An arginine, long and positively charged, projects from a helix of the target, an Lrp family DNA-binding transcriptional regulator from Actinomycetes. Hydrophobic and acidic residues lie near it, along with a strand.

Target sequence: MDAIDQAILRRLQRDGRQTNRELAEAVGIAPSTALERTRALRARGVITGVHAAVDLERLGRGVQALISIRIRPQSREAIESARDSMASMPETIGVFVVTGNEDLLVHVAVSSTAYLRDFVLDRLARRKEYVDVRTIVVYDYVQPVEQSELPSAGPPESRTPYS

Starting minibinder, 83 residues: SDPNFSIVFEKISDEKFKARGQFYELIANVDIERKGGIWEVVIEREDGAESLMLPFPATPGLTDEDLKAEVRRMVEKFLKENQ

Folding the sequences together gives this model.
Amino acid sequence: MDAIDQAILRRLQRDGRQTNRELAEAVGIAPSTALERTRALRARGVITGVHAAVDLERLGRGVQALISIRIRPQSREAIESARDSMASMPETIGVFVVTGNEDLLVHVAVSSTAYLRDFVLDRLARRKEYVDVRTIVVYDYVQPVEQSELPSAGPPESRTPYS
Amino acid sequence: SDPNFSIVFEKISDEKFKARGQFYELIANVDIERKGGIWEVVIEREDGAESLMLPFPATPGLTDEDLKAEVRRMVEKFLKENQ
């Protein structure tokens, strides 16, 4: 991905509603180039969509938690079934299938710690296949809006002795 | 209320309790620790088969007996639902 594509991606991630002409002006390219490059980024699947960002606290969902779940007996089918079940719940804002001692990490946003306790106890801990359920309350969460291409070779060396 | 369920608490400090619950042959060890505005309740089957960790609000005016009553309910439900 070249410098033009990276500049387009940076701008669109910050403001997905700008016009193609505004994008072209901000990047310093012709409008026809901006349109062509943006369409190519979408066709390649680099740009997957444009969505409104919402304030979860204003939706009555200001209490966040990460819930780790270990499933036994473990199978691809059992994990996929649990993933889909968790993703279907209104409380869920994300589901991760993970490596290690746990199988799922479920990100939820609810209205209170009491709601969270009851949700875990009544909806999750009841399932016999969920043998370990651990709830970690999230006090702060920051997600940068701009994502950039990273090198496949790994992070740059941070120590460069000139000697 | 269930005659087959029992639980015994030990107060370690104003911010920490332990408990041991039993329902028939099922035994759970419980660690209860104040972490800011919540009580963290960790319930582990003694046989290692299952565990549960969940928060409980540390509301102002909550007494030790209020805390124990809620933890009793959690542990009883946890052990009964593993039948």
């Amino acid at each position: 991905m070249d410098a033009i594509d990276q500049a387009i991606l940076r701008r669109l991630q910050r403001d997905g509603r700008q016009t193609n002409r505004e994008l072209a002006e901000a990047v310093g390219i012709a409008p026809s180039t901006a349109l062509e490059r943006t369409r190519a980024l979408r066709a390649r699947g680099v740009i997957t969509g444009v969505h409104a960002a919402v304030d979860l606290e204003r939706l009555g969902r200001g209490v966040q938690a990460l819930i780790s779940i270990r499933i036994r007996p473990q199978s691809r089918e059992a994990i996929e079934s649990a993933r889909d079940s968790m993703a279907s719940m209104p409380e869920t804002i994300g589901v991760f299938v993970v490596t290690g001692n746990e199988d799922l990490l479920v990100h939820v946003a609810v209205s209170s710690t009491a709601y969270l306790r009851d949700f875990v106890l009544d909806r999750l801990a009841r399932r016999k296949e969920y043998v370990d359920v651990r709830t970690i309350v999230v006090y702060d969460y920051v997600q940068p809006v701009e994502q950039s291409e990273l090198p496949s070779a790994g992070p740059p060396e941070s120590r460069t002795p000139y000697s | 209320s269930d005659p087959n369920f029992s639980i015994v608490f030990e107060k370690i400090s104003d911010e920490k309790f332990k408990a041991r619950g039993q329902f028939y042959e099922l035994i759970a060890n419980v660690d209860i620790e104040r972490k800011g505005g919540i009580w963290e309740v960790v319930i582990e089957r003694e046989d290692g088969a299952e565990s549960l960790m969940l928060p409980f609000p540390a509301t102002p005016g909550l007494t030790d007996e209020d805390l124990k009553a809620e933890v009793r309910r959690m542990v009883e439900k946890f052990l009964k639902e593993n039948q």

None of these binders has been made or assayed; all structures and binding effects are predictions. Each trial swaps one or two binder residues in the best design so far.

## Trial 1

What does Ala49Tyr do in a binder loop?

Result: The modelled interface deteriorates. A large aromatic side chain replaces a methyl group, but neither design has a reliable placement on the target, so contacts cannot explain why.

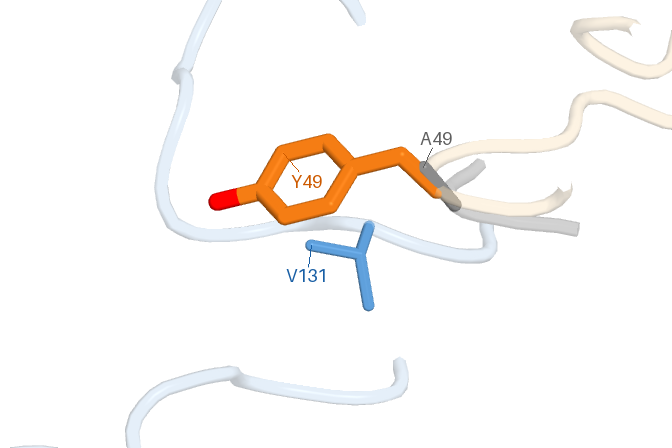
Ala49Tyr near target Val131, with the old side chain gray, the new one orange and target residues blue. Throughout, dashed lines are the polar contacts of just the one model drawn; the text goes by what most predictions agree on, which may be fewer bonds.

## Trial 2

How does Leu54Glu fare on the binder's fifth strand?

Result: It is predicted to be harmful. Trading a hydrophobic side chain for a charge may be costly here, though neither version docks convincingly.

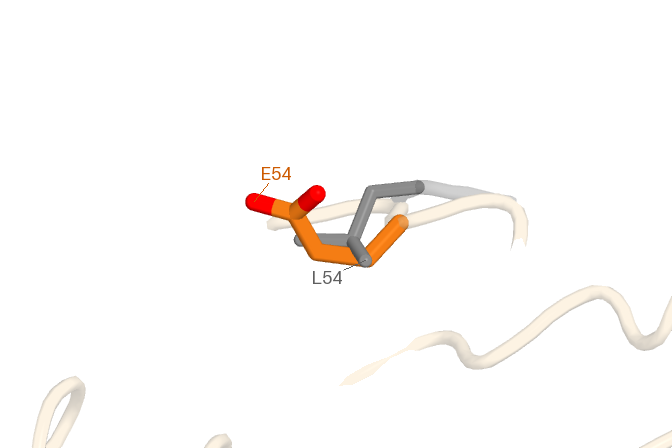
Leu54Glu, with the old binder overlaid on the new pose and no target residue near enough to draw.

## Trial 3

What follows from pairing Leu52Ile with Leu54Val on that strand?

Result: The modelled interaction is about the same. Both positions remain hydrophobic, the binder's placement remains uncertain, and the swaps are not kept.

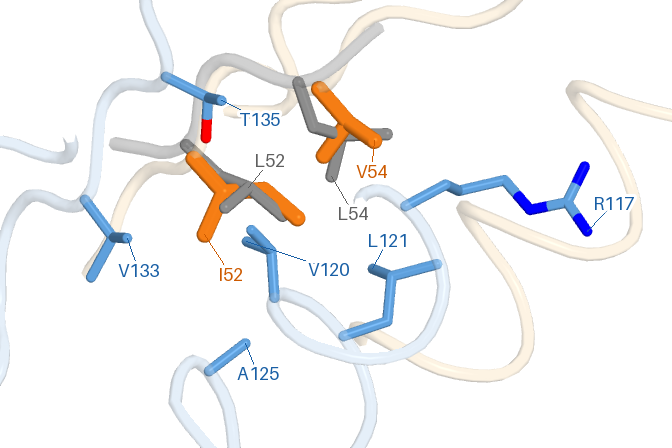
Leu52Ile and Leu54Val with target Arg117, Val120, Leu121 and Val133.

## Trial 4

What do Glu70Arg and Lys77Met do on the binder's helix?

Result: Together they are predicted to destabilize the complex. One reverses a charge and the other removes one, but there are no dependable contacts to interpret.

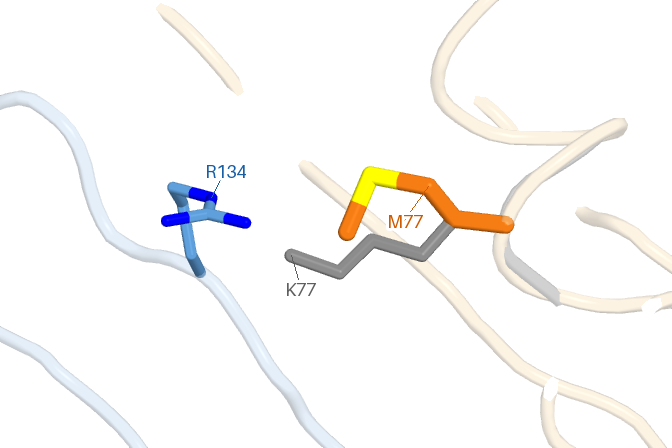
Lys77Met near target Arg134, with the old binder overlaid on the new pose.

## Trial 5

Back on the fifth strand, how do Met53Leu and Pro55Tyr fare?

Result: The modelled interaction gets weaker. The pair adds branching and aromatic bulk, and with no settled binding mode the cause is unclear.

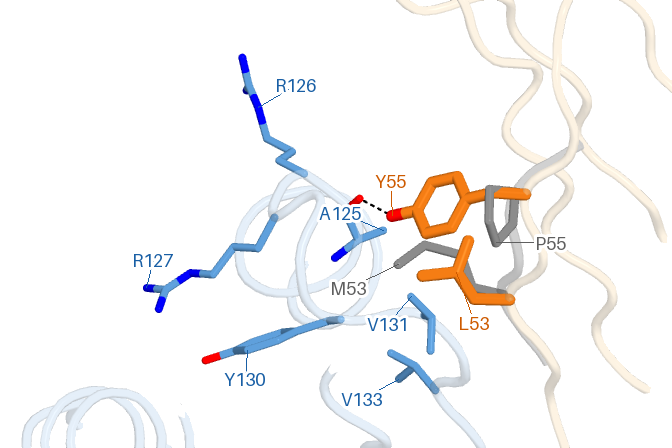
Met53Leu and Pro55Tyr near target Arg126, Tyr130 and Val131, with the old binder overlaid on the new pose.

## Trial 6

What happens when Met53Arg puts a charge on this strand?

Result: The swap is predicted to be harmful, with no trustworthy contacts to show why. The starting sequence remains the best design so far.

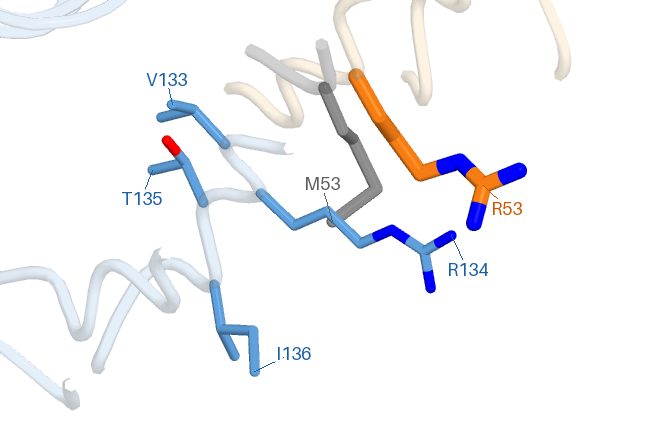
Met53Arg beside target Val133, Arg134, Thr135 and Ile136.

## Trial 7

What does shortening the neighboring side chain with Leu52Val do?

Result: The modelled interface improves greatly, and Val52 is kept. The binder now docks in a defined position, where Val52 only grazes target Ala125 and Val133. The smaller side chain may let the strand settle where leucine, and perhaps isoleucine, gets in the way.

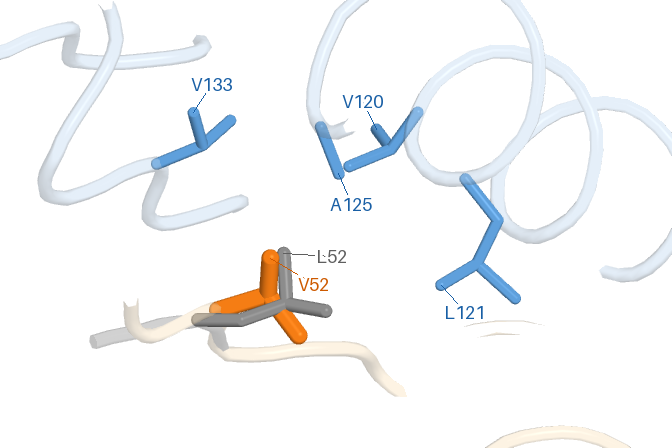
Leu52Val with target Val120, Leu121, Ala125 and Val133.

## Trial 8

How does Ser51Arg, one position earlier, affect the complex?

Result: It is predicted to be harmless, and is set aside. Both residues form backbone hydrogen bonds with target Val131 and Val133. Arginine exchanges serine's hydrogen bond to target Asp132 for packing and nears the like-charged target Arg134, while binder Glu50 gains contact with target Ala125. These effects may cancel.

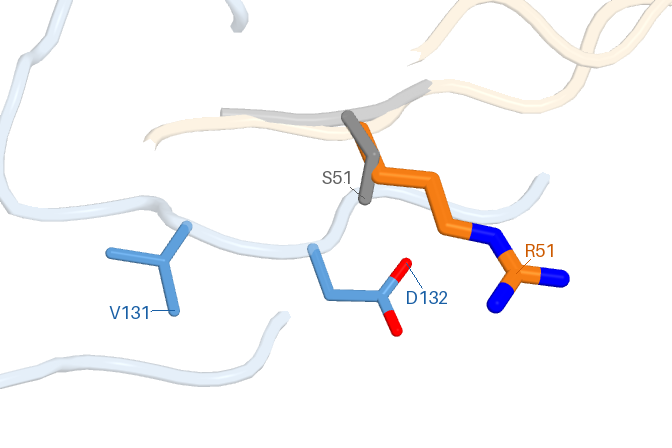
Ser51Arg beside target Val131 and Asp132.

## Trial 9

What does Glu81Asp do near the end of the binder's helix?

Result: The modelled interface holds level, and Glu81 stays. Glutamate packs and forms a salt bridge with target Arg126, but lies near the negative target Asp122. The shorter aspartate makes no lasting contact, plausibly shedding attraction and repulsion together.

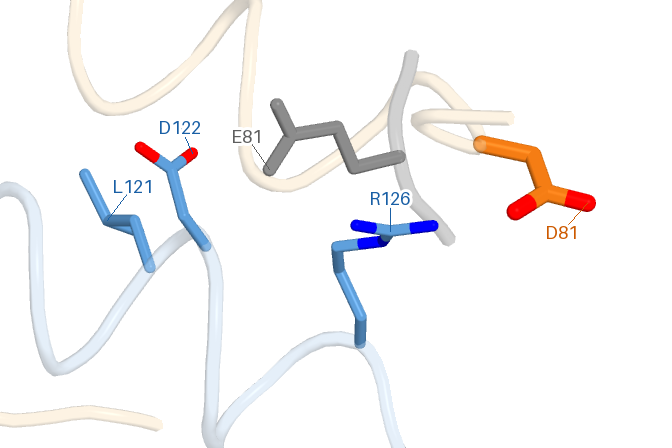
Glu81Asp with target Leu121, Asp122 and Arg126.

## Trial 10

How does the fifth strand respond to Pro55Trp?

Result: The swap is predicted to destabilize the complex severely. Proline rests against target Thr135 and Val137, and its backbone hydrogen-bonds to target Arg117. With tryptophan the defined pose disappears, suggesting too much bulk or a need for proline's rigidity.

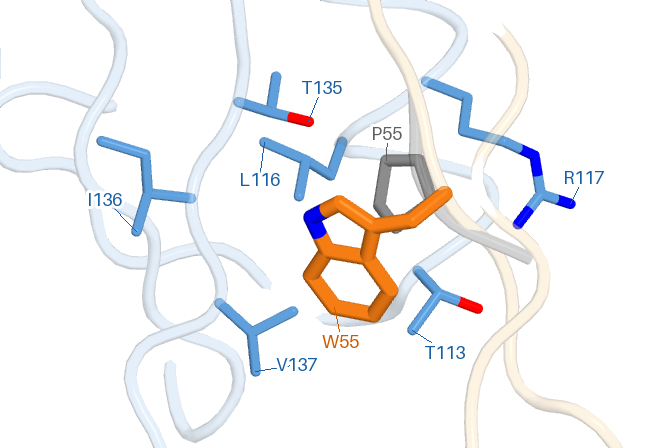
Pro55Trp among target Arg117, Thr135 and Val137.

## Trial 11

What does Met74Ile change on the binder's helix?

Result: The modelled interaction hardly changes, and Met74 stays. Both side chains press against target Arg117 and Leu121, so isoleucine appears to fill the same hydrophobic role. Binder Pro57 also gains contact with target Thr113.

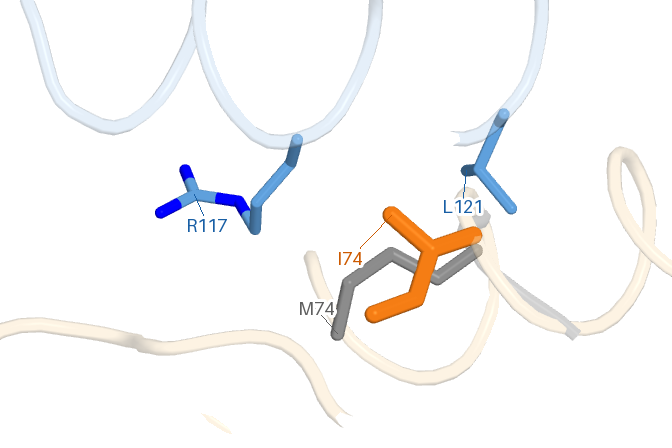
Met74Ile against target Arg117 and Leu121.

## Trial 12

What about Met74Gln at the same position?

Result: The modelled interface deteriorates sharply. Glutamine holds neither of methionine's contacts with target Arg117 and Leu121, and the binder sits differently. Their lengths are similar, so the polar amide is the likely problem.

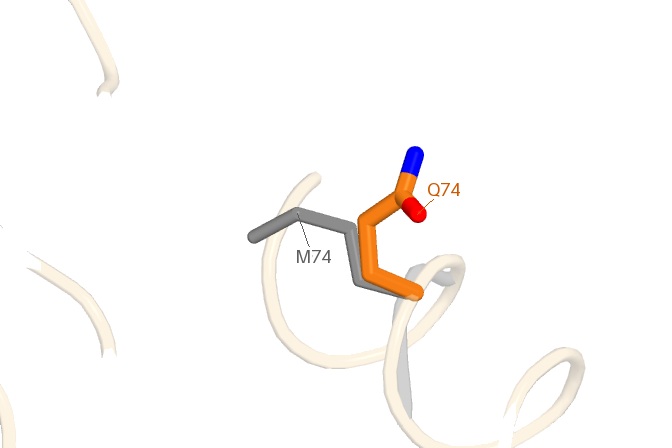
Met74Gln, with the old binder overlaid on the new pose and no target residue near enough to draw.

## Trial 13

One helical turn along, what does Lys77His do?

Result: It is predicted to be very harmful. Lysine forms salt bridges with target Asp118 and Asp122 and lies against target Leu121. Histidine, shorter and mostly neutral, probably cannot do the same, and the docking becomes uncertain.

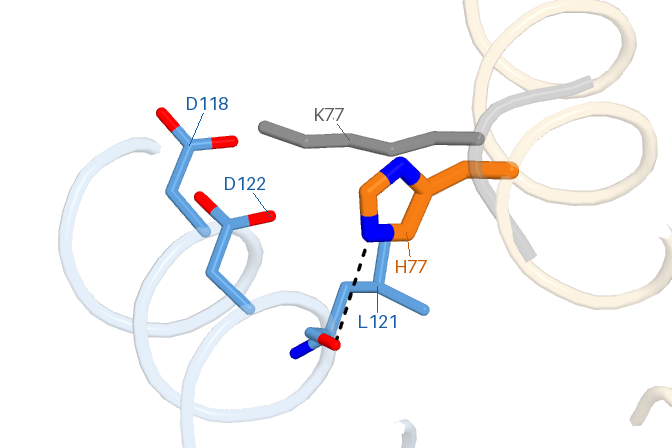
Lys77His with target Asp118, Leu121 and Asp122.

## Trial 14

How do the helix swaps Arg73His and Lys77Gln fare together?

Result: The modelled interaction gets much weaker. Binder Arg73, although near the positive target Arg117, joins Lys77 in pairing with target Asp118. The variant has no reliable placement, probably because both charges are gone, though their shares cannot be separated.

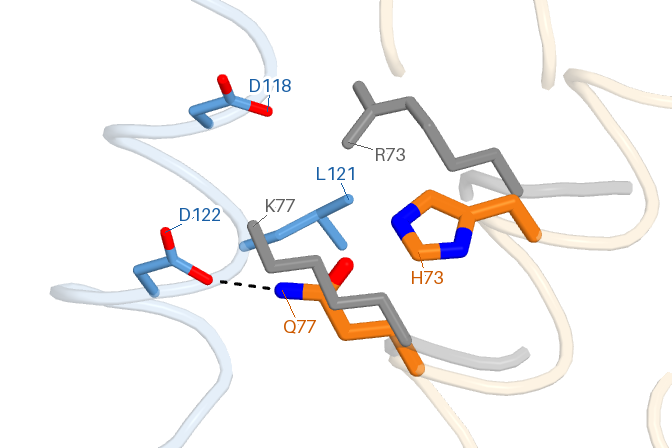
Arg73His and Lys77Gln with target Asp118, Leu121 and Asp122.

## Trial 15

What comes of combining Ser51Arg on the strand with Glu81Asn on the helix?

Result: The pair is predicted to stabilize the complex, and both are kept. Arg51 retains the backbone pairing and now forms a salt bridge with target Asp132, despite nearby target Arg134. Asn81 gives up glutamate's salt bridge but hydrogen-bonds to target Asp122, Arg126 and the Leu121 backbone. Binder Phe56, Pro57 and Lys77 gain packing too. Since Ser51Arg alone is neutral, Asn81 probably matters, by itself or with Arg51, perhaps by turning repulsion into hydrogen bonding.

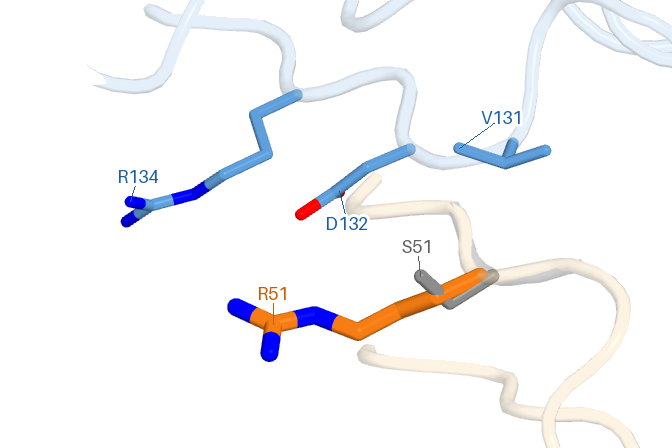
Ser51Arg with target Val131, Asp132 and Arg134.

## Trial 16

What do Glu70Tyr and Met74Ser do to the helix face?

Result: The modelled interface deteriorates greatly. Both new residues touch target Arg117, but Glu70's salt bridge to it and Met74's contact with target Leu121 are gone. Binder Pro55, Phe56 and Arg73 also lose interactions, while Val52 and Met53 gain packing. Neither swap can be blamed alone.

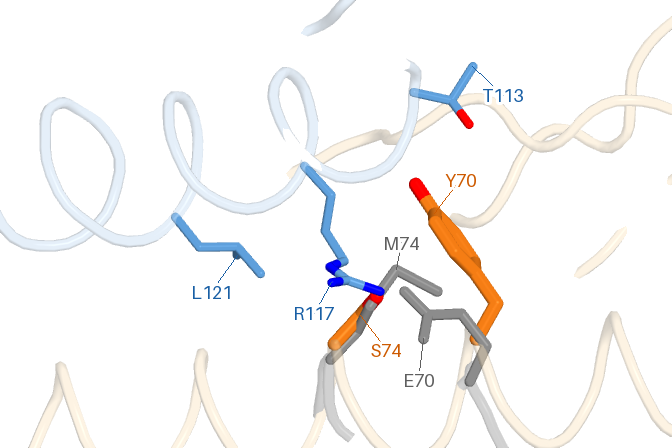
Glu70Tyr and Met74Ser with target Thr113, Arg117 and Leu121.

## Trial 17

How does Glu50Leu fare early in the fifth strand?

Result: The modelled interaction gets stronger, and Leu50 is kept. Glutamate lies against target Ala125, whereas leucine meets target Val131. A hydrophobic side chain probably suits these nonpolar neighbors better than a charge does.

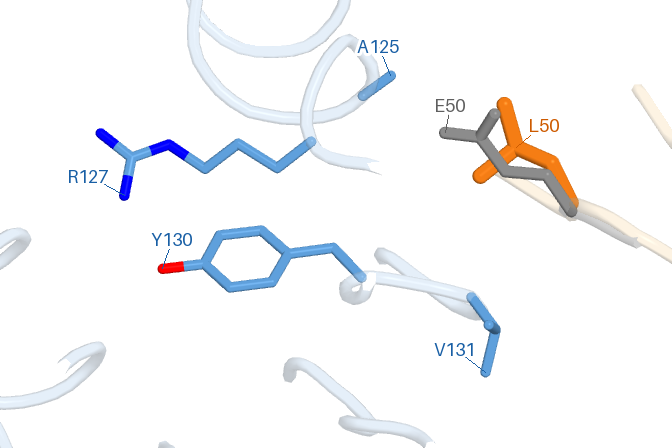
Glu50Leu with target Ala125, Arg127, Tyr130 and Val131.

## Trial 18

What happens when Met74Tyr puts a ring on the helix?

Result: It is predicted to be harmless, and is not adopted. Tyrosine preserves the packing against target Arg117 and Leu121 and hydrogen-bonds to target Asp118, while binder Val52 reaches Leu121. In a possible trade-off, binder Glu70 loses its hold on Arg117 and binder Pro57 leaves target Thr113.

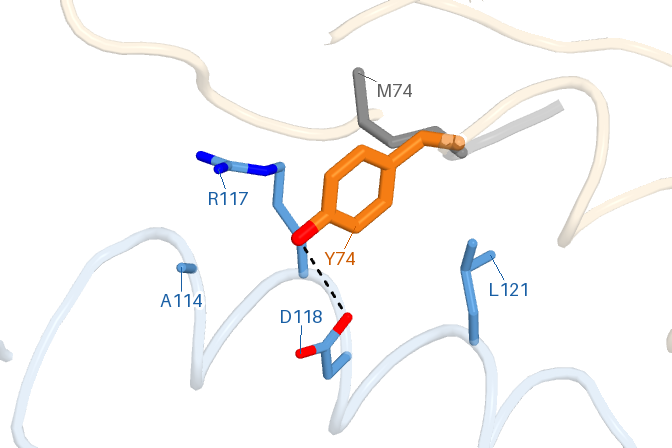
Met74Tyr with target Ala114, Arg117, Asp118 and Leu121.

## What the target wants

The best design overall carries Glu50Leu, Ser51Arg, Leu52Val and Glu81Asn. Its modelled interface is well defined and far better than that of the start.

Final sequence: SDPNFSIVFEKISDEKFKARGQFYELIANVDIERKGGIWEVVIEREDGALRVMLPFPATPGLTDEDLKAEVRRMVEKFLKNNQ

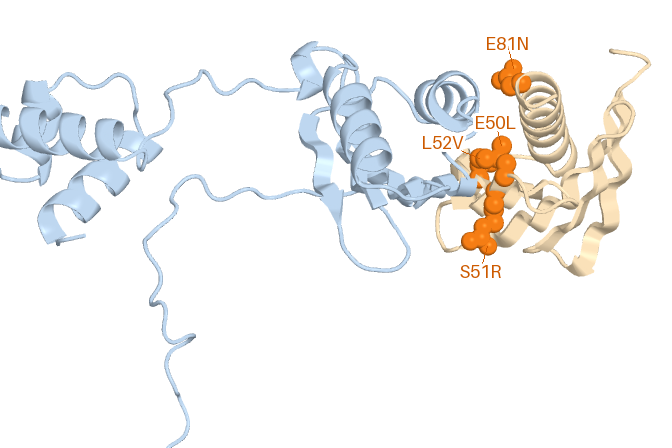
The final complex, with the target pale blue, the binder pale orange and side chains that differ from the start as orange spheres.

The predictions favor a binder strand that pairs, through the backbones of residues 51 and 53, with target Val131, Val133 and Thr135. Along it they favor hydrophobic Leu50, compact Val52 and Pro55, with Leu54 against target Arg117, Val120 and Leu121. Position 51 accepts serine or arginine.

On the binder's helix, they favor complementary charges: Glu70 for target Arg117, Arg73 for target Asp118, and Lys77 for target Asp118 and Asp122. Position 74, which covers target Leu121 alongside binder Phe78, needs ample nonpolar surface, as in methionine, isoleucine or tyrosine. Neutral, hydrogen-bonding Asn81 is favored, at least with Arg51.

The models argue against leucine at binder position 52, tryptophan at 55, glutamine or probably serine at 74, and losing the positive charge at 77. With less structural support, they also disfavor tyrosine at 49, arginine at 53 and glutamate at 54.